# Recognizing a charged surface on UreE with a helical minibinder

A protein surface rich in charged side chains is already well served by water. A binder must replace the interactions it displaces, placing complementary charges within reach while fitting against whatever nonpolar surface is exposed. The urease accessory protein UreE from Rhodobacterales poses this problem at a site where basic and aromatic residues lie across loops, a strand and a helix.

The target sequence is: MTRLTATAYHDHAHAAPVGVLRLDYEGRFLRRKVVTLTDGRAVLVNLPRTTSLNHGGVLICEAGEIAVEAAPEPLLEVTARDLVRIAWHVGNRHTPCQIDGDRLLIQPDHVIREMLAKLGATLREIEEPFTPEGGAYGHGRTHGHSH

The starting minibinder, 63 residues long, is: QTEFERNVRRLFRRLVRAGKNRRRVFREIYDAFEEAGDDERAEEFADIFEEAEEENEAAEAAQ

The predicted pose of the binder on its target:
């Protein structure tokens, strides 16, 4: 019986971690799942509700805090003369977007790629960690208005 | 299986067949329920999805 159980998530670390969980963006959105730490230990994640596990946050298990890290994943790097206008268009479509100085990072998407190219953006395929901008309250994802 | 479970499995499978990433499809469907204010259906779908993924991972490991 060596499987750890994590029943809580905090956005900030409070102690040195006892392990590291490294997942891509979509893999960091879960409620109940057995995951594998970088050292091979299995952890049952069992949260009260489906939660975004942000890079730099922690899962709380019996042994302490498990650090959450964003794994490198395929992305599109977006550059443009008027990057602010491009970012506005990306946000208007509710696409998760990382604002990284003079570039944006988005997940690969054929439709968004064509739209941004028509708007004059240059897109390059890269492999990096993805930590998109949070919504109005810092939840780490973007979605349309309800009500 | 309930009618809800049957319907969400059908939708999920159709979107994955269209070439979309499985976990991205999960997030898209989950967000749609949450946006509609139906948190109970969102979490029910999350349970269905994770059970299906466990089965898929077990089948791949047996190859």
């Amino acid at each position: 019986m060596t499987r750890l159980t994590a029943t809580a998530y905090h956005d900030h670390a409070h102690a040195a971690p006892v392990g590291v969980l490294r997942l891509d963006y979509e893999g960091r959105f879960l409620r109940r799942k057995v995951v594998t730490l970088t050292d091979g230990r299995a952890v049952l994640v069992n949260l009260p509700r489906t939660t975004s596990l942000n890079h730099g946050g922690v899962l709380i298990c019996e042994a302490g805090e498990i650090a959450v890290e964003a794994a490198p994943e395929p992305l599109l790097e977006v550059t443009a003369r008027d990057l602010v206008r491009i970012a506005w268009h990306v946000g208007n479509r509710h696409t998760p977007c990382q604002i990284d100085g003079d570039r944006l990072l988005i997940q690969p998407d054929h439709v968004i790629r064509e739209m941004l190219a028509k708007l004059g953006a240059t897109l390059r395929e890269i492999e990096e960690p993805f930590t998109p901008e949070g919504g109005a309250y810092g939840h780490g994802r973007t979605h349309g208005h309800s009500h | 299986q309930t009618e809800f479970e049957r319907n969400v499995r059908r939708l999920f499978r159709r979107l994955v067949r269209a070439g979309k990433n499985r976990r991205r499809v999960f997030r898209e469907i989950y967000d749609a329920f949450e946006e509609a204010g139906d948190d109970e259906r969102a979490e029910e779908f999350a349970d269905i999805f994770e059970e299906a993924e466990e089965e898929n991972e077990a089948a791949e490991a047996a190859q």

All structures and outcomes here are computed, so each verdict rests on prediction rather than assay. Each mutant is made from the current lead and compared with it, and its changes carry forward only if it becomes the new lead.

## E to Q at position 43

The predicted result of E to Q at position 43 is a decrease in binding. Binder E43, on helix 3, forms a salt bridge with target R31, lies against R49 and T50, and hydrogen-bonds to the backbone and side chain of T50. The mutant cannot be placed reliably on the target. Since glutamine is similar in size but neutral, the charge probably matters.

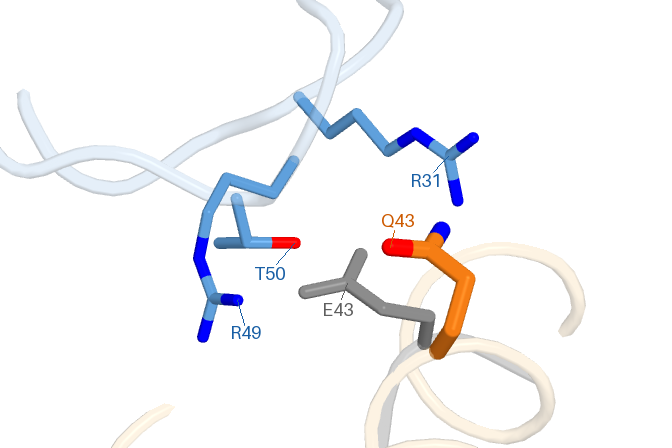
E to Q at position 43, overlaid on the earlier pose, with the old side chain gray, the new one orange and target R31, R49 and T50 blue. In every panel, a dashed line is a polar contact in that particular model; the text follows the consensus of the predictions, so the two can differ.

## D to F at position 31 and E to D at position 35

These changes tighten the binder's modelled hold, and the mutant becomes the current lead. Position 31, on helix 2, trades a salt bridge with target R141 for packing against target F29, while binder R27 loses its hydrogen bond to the target Y25 backbone. Position 35 has no lasting contact before or after. Aromatic packing plausibly helps, although the changes are not separated here.

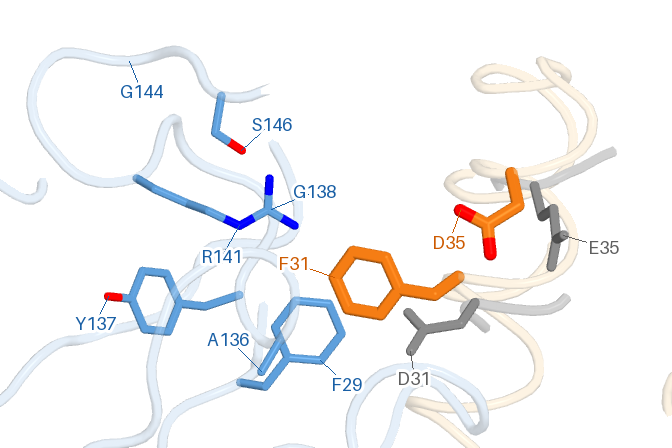
D to F at position 31 and E to D at position 35, with target F29, Y137 and R141.

## I to L at position 29 and Y to F at position 30

With this pair, the predicted association seems to improve, giving a new lead. Binder F30 rests against target F29 and T50 as the tyrosine does, and position 29 stays out of steady contact. Binder R24 loses a hydrogen bond to the target P108 backbone. The contacts do not explain the gain, though a ring without a hydroxyl may be easier to bury.

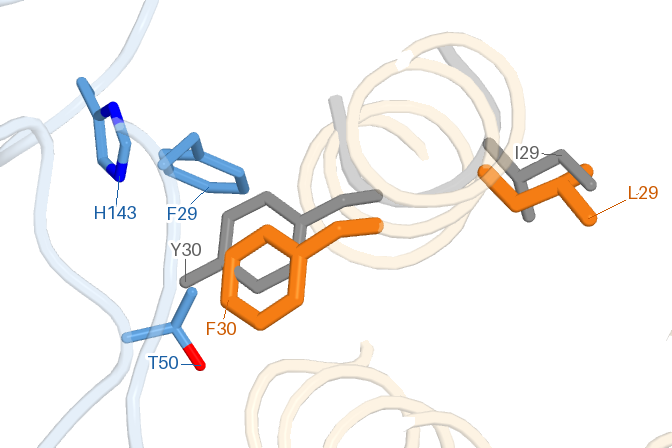
Y to F at position 30 and I to L at position 29, with target F29, T50 and H143.

## R to L at position 23 and F to Y at position 30

Relative to the current lead, this mutant's computed affinity is greatly lowered. In the lead, binder R23 lies against target E26 and hydrogen-bonds to the target F29 backbone. A leucine side chain cannot donate that bond, and no dependable complex emerges. The restored hydroxyl at position 30 may share the blame.

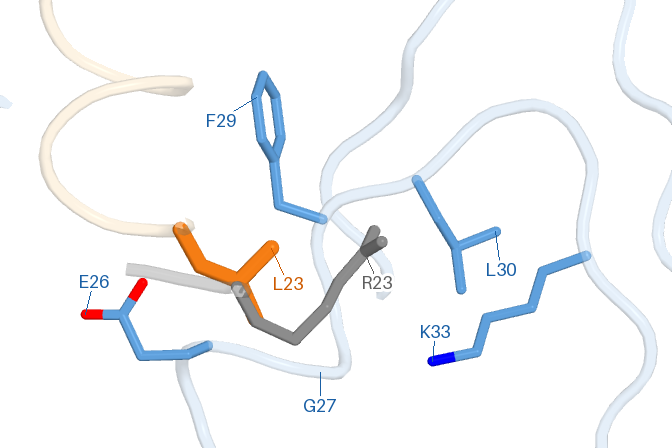
R to L at position 23, with target E26, F29 and K33.

## F to K at position 30, F to H at position 31, E to L at position 34 and D to Y at position 47

This mutant is predicted to perform far worse than the current lead, and its placement is uncertain. It replaces the binder phenylalanines that cover target F29 and removes the salt bridge from binder D47 to target R31. Binder E34 has no steady partner in this lead. Lost packing, lost charge pairing or both could be responsible.

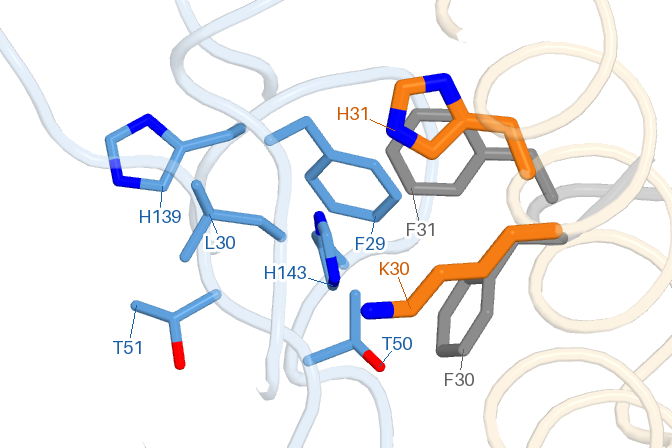
F to K at position 30 and F to H at position 31, overlaid on the earlier pose, with target F29, T50 and H143.

## F to Y at position 26 and D to E at position 39

Predicted binding shows essentially no change, so the lead stands. Binder Y26 keeps the ring's contacts with target F29 and T50 and also reaches L30, while position 39 engages nothing consistently. There appears to be room for the hydroxyl, with no evident reward.

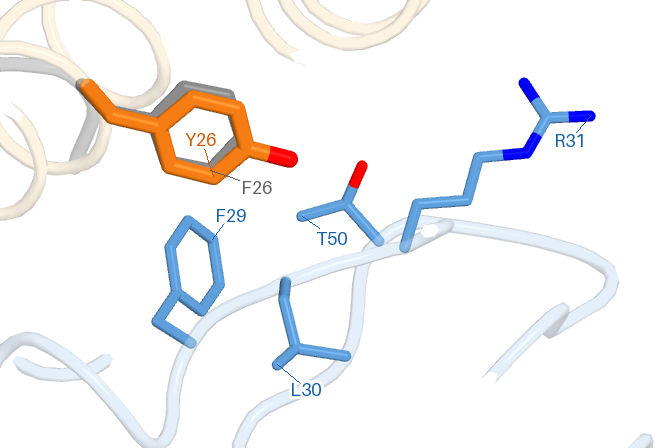
F to Y at position 26, with target F29, L30, R31 and T50.

## N to Y at position 21, R to M at position 24, D to L at position 35 and G to H at position 37

The modelled hold becomes much looser with these changes, and no reliable binding mode is found. In the current lead, binder R24 touches target E26 and pairs with target D109, while binder D35 now pairs with target R141. Methionine and leucine cannot form those salt bridges. Positions 21 and 37 lack steady contacts but could affect the binder's fold.

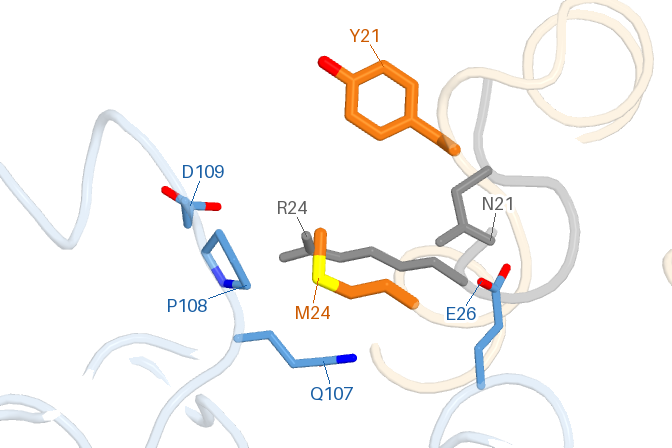
R to M at position 24 and N to Y at position 21, with target E26, P108 and D109.

## F to D at position 31

With F to D at position 31, the computed association seems to deteriorate sharply. The aspartate leaves target F29 for H143, without regaining the starting salt bridge to R141. Binder R23 and R24 gain hydrogen bonds to the target backbone, but binder F26 loses target T50, binder E50 its bond to the target R31 backbone, and binder E54 its bridge to target R32. This isolated reversal supports crediting phenylalanine for the earlier gain and suggests that position 31 influences how the whole binder sits.

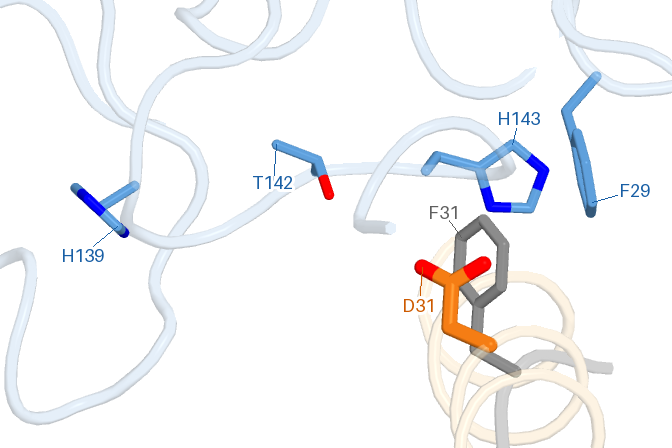
F to D at position 31, with target F29, H139, T142 and H143.

## R to F at position 23 and F to M at position 30

Expected affinity falls far below that of the current lead, and the mutant has no trustworthy placement. Binder F23 cannot supply arginine's hydrogen bond to the target F29 backbone, and binder M30 offers a flexible chain where a flat ring meets target F29 and T50. Either loss could matter.

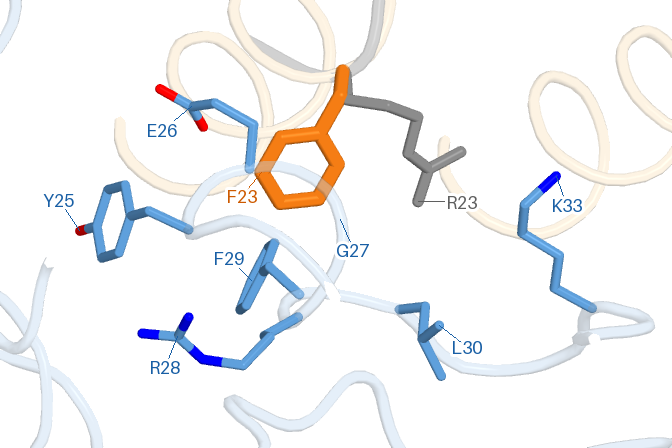
R to F at position 23, overlaid on the earlier pose, with target E26, F29 and K33.

## F to N at position 30 and D to L at position 35

Against the target, this mutant performs far worse than the current lead in prediction, and its bound arrangement is unresolved. A small amide probably covers target F29 and T50 poorly, and leucine cannot keep the salt bridge from binder D35 to target R141. The effects cannot be separated.

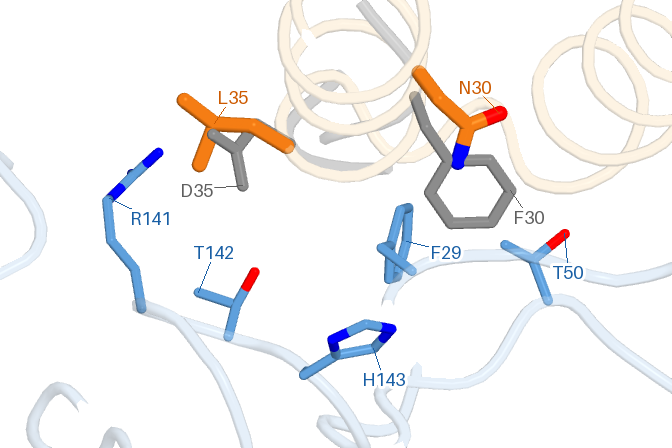
F to N at position 30 and D to L at position 35, overlaid on the earlier pose, with target F29, T50 and R141.

## E to A at position 54

For E to A at position 54, the prediction is an increase in binding, and the mutant becomes the current lead. Binder E54 forms a salt bridge with target R32, whereas alanine makes no steady contact. Binder D47 takes up the pairing with that arginine instead. The lost bridge thus appears replaceable, and alanine may also steady helix 3 or ease crowding among its acids.

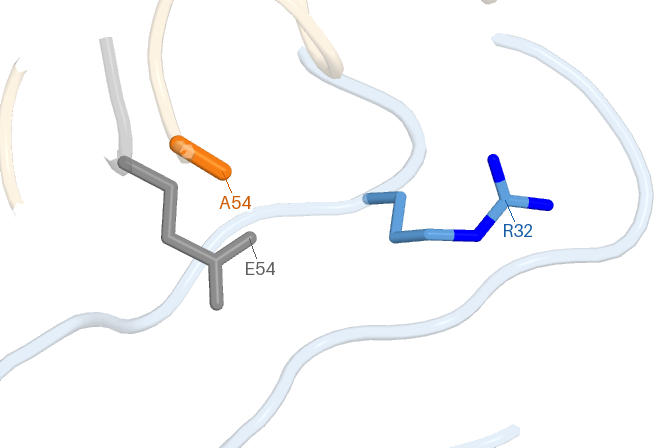
E to A at position 54, with target R32.

## E to Q at position 53 and E to W at position 57

Together these changes leave the predicted hold far looser. Binder E53 and E57 each form a salt bridge with target K33, and without them no convincing complex forms. The lysine probably needs an acidic partner, although the bulk of tryptophan could also interfere.

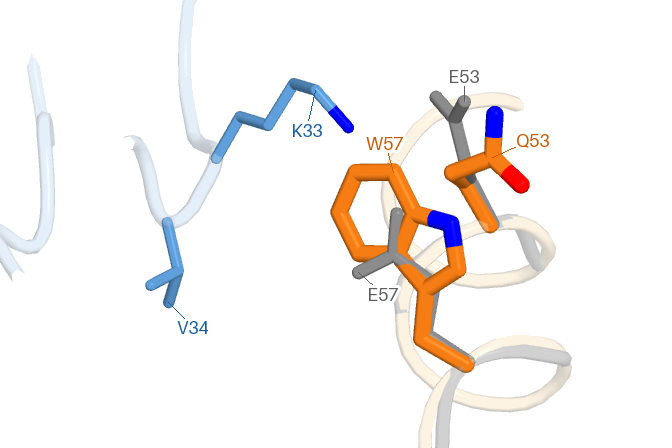
E to Q at position 53 and E to W at position 57, overlaid on the earlier pose, with target K33 and V34.

## R to P at position 24, F to L at position 31, D to R at position 35 and E to R at position 53

With these changes, the modelled association seems to deteriorate severely, leaving the binder's position uncertain. In the lead, binder R24 meets target E26, binder F31 meets target F29, H139 and R141, and binder E53 pairs with target K33. Binder D35 only grazes the target's tail. Proline may distort helix 2, leucine may cover less surface, and the new arginines may repel this basic site.

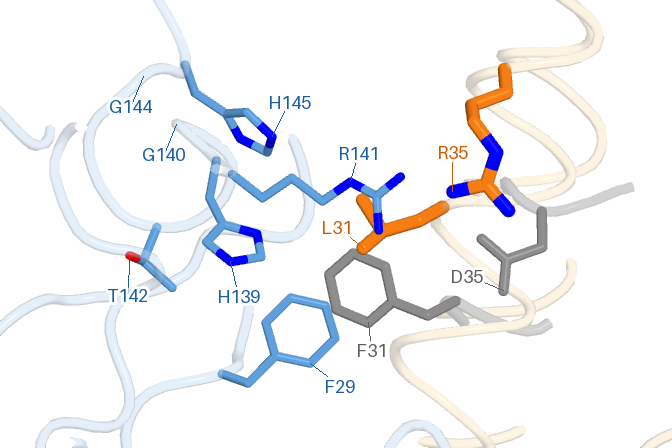
F to L at position 31 and D to R at position 35, with target F29, H139, R141 and T142.

## F to N at position 31 and E to L at position 50

Compared with the current lead, predicted affinity is sharply lowered. Binder N31 merely brushes target F29. Binder E50 lies along target L30, R31 and R32 and hydrogen-bonds to the backbone of those arginines, which leucine scarcely reaches. Salt bridges from binder E34 to target R141 and binder D47 to target R32 also vanish, so contacts suffer along both helices.

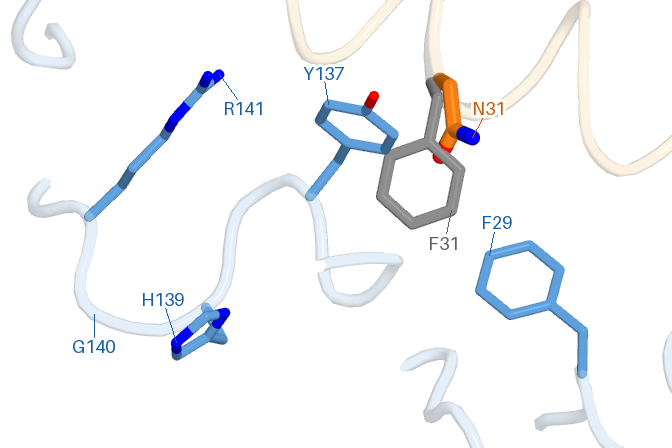
F to N at position 31, with target F29, H139 and R141.

## F to Y at position 26 and E to F at position 34

This mutant is computed to perform far worse than the current lead. Binder Y26 keeps target F29 but loses T50, and position 34 exchanges its salt bridge with target R141 for packing against R141 and T142. Because Y26 is tolerated in an earlier mutant, suspicion falls on position 34, though that comparison involves a different lead.

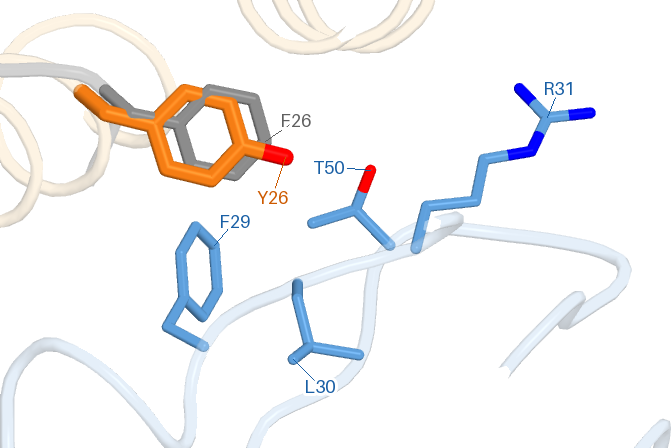
F to Y at position 26, with target F29, L30, R31 and T50.

## E to D at position 50

E to D at position 50 brings a large decrease in predicted binding. Aspartate still touches target R32 and bonds to its backbone, but loses target L30 and R31, including the R31 backbone hydrogen bond. The charge is unchanged, so the extra reach of glutamate is the likely requirement.

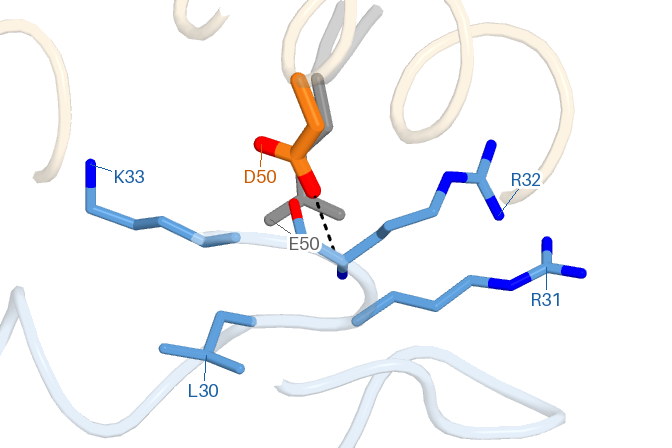
E to D at position 50, with target L30, R31, R32 and K33.

## F to H at position 30 and F to N at position 31

The expected hold is neither appreciably tighter nor looser, and the lead is retained. Binder H30 preserves ring packing against target F29 and T50 and adds a hydrogen bond to T50, while binder N31 only skims target F29. The new bond may offset the lost packing. The result also hints that leucine at position 50 is the larger problem in the earlier N31 mutant.

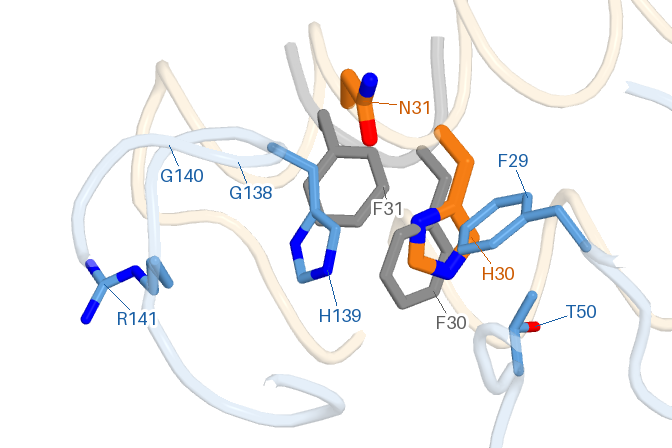
F to H at position 30 and F to N at position 31, with target F29, T50, H139 and R141.

## N to E at position 7, R to K at position 24, D to G at position 38 and E to A at position 51

With these changes, the predicted association seems to improve, and the mutant becomes the current lead. Binder K24 rests against target E26 as arginine does, and binder R23 gains packing against target K33. Positions 7, 38 and 51 have no persistent target contact in either form. The contacts explain little, and no single change can take the credit.

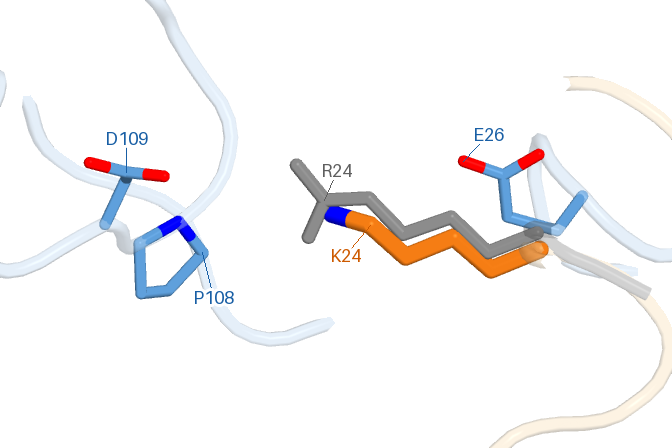
R to K at position 24, with target E26, P108 and D109.

## The resulting design

This last lead is the best overall, with predicted binding far better than the starting design's. It carries the new residues E7, K24, L29, F30, F31, D35, G38, A51 and A54.

Its sequence is: QTEFEREVRRLFRRLVRAGKNRRKVFRELFFAFEDAGGDERAEEFADIFEAAEAENEAAEAAQ

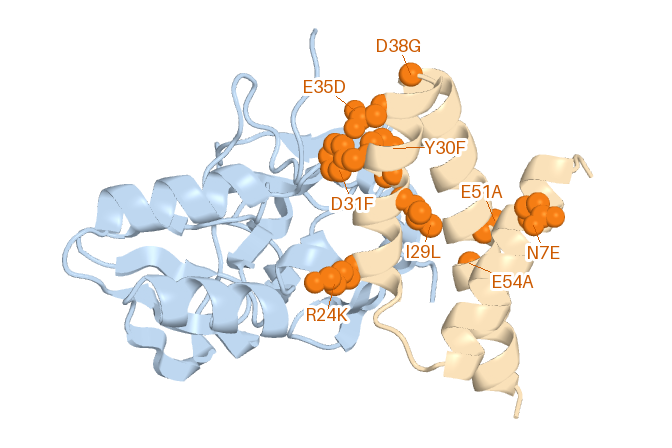
The final complex, with the target pale blue, the binder pale orange and side chains that differ from the start as orange spheres.

## What this target wants from a binder

The predictions favor rings around target F29, supplied by binder positions 26, 30 and 31 on helix 2. Phenylalanine suits each, although tyrosine at 26 and the combination of H30 with N31 can be tolerated. Beside this cluster, binder R23 hydrogen-bonds to the target F29 backbone and binder R27 to target Y25. Their importance is inferred, since R23 is never changed alone and R27 is never changed.

Around the rings, the predictions favor well-placed acids. Binder E34 and D35 pair with target R141. On helix 3, binder E43 engages target R31 and T50, binder D47 pairs with target R31 and R32, binder E50 reaches the backbone of those arginines, and binder E53 and E57 meet target K33. Not every salt bridge earns its place, as alanine is preferred at position 54.

The clearest things to avoid, each isolated in a single change, are a neutral amide at position 43, a shortened acid at 50 and aspartate at 31. With less certainty, the predictions also disfavor side chains without a ring at 30, nonpolar residues at 23, and removal of the acids facing target K33 and R141.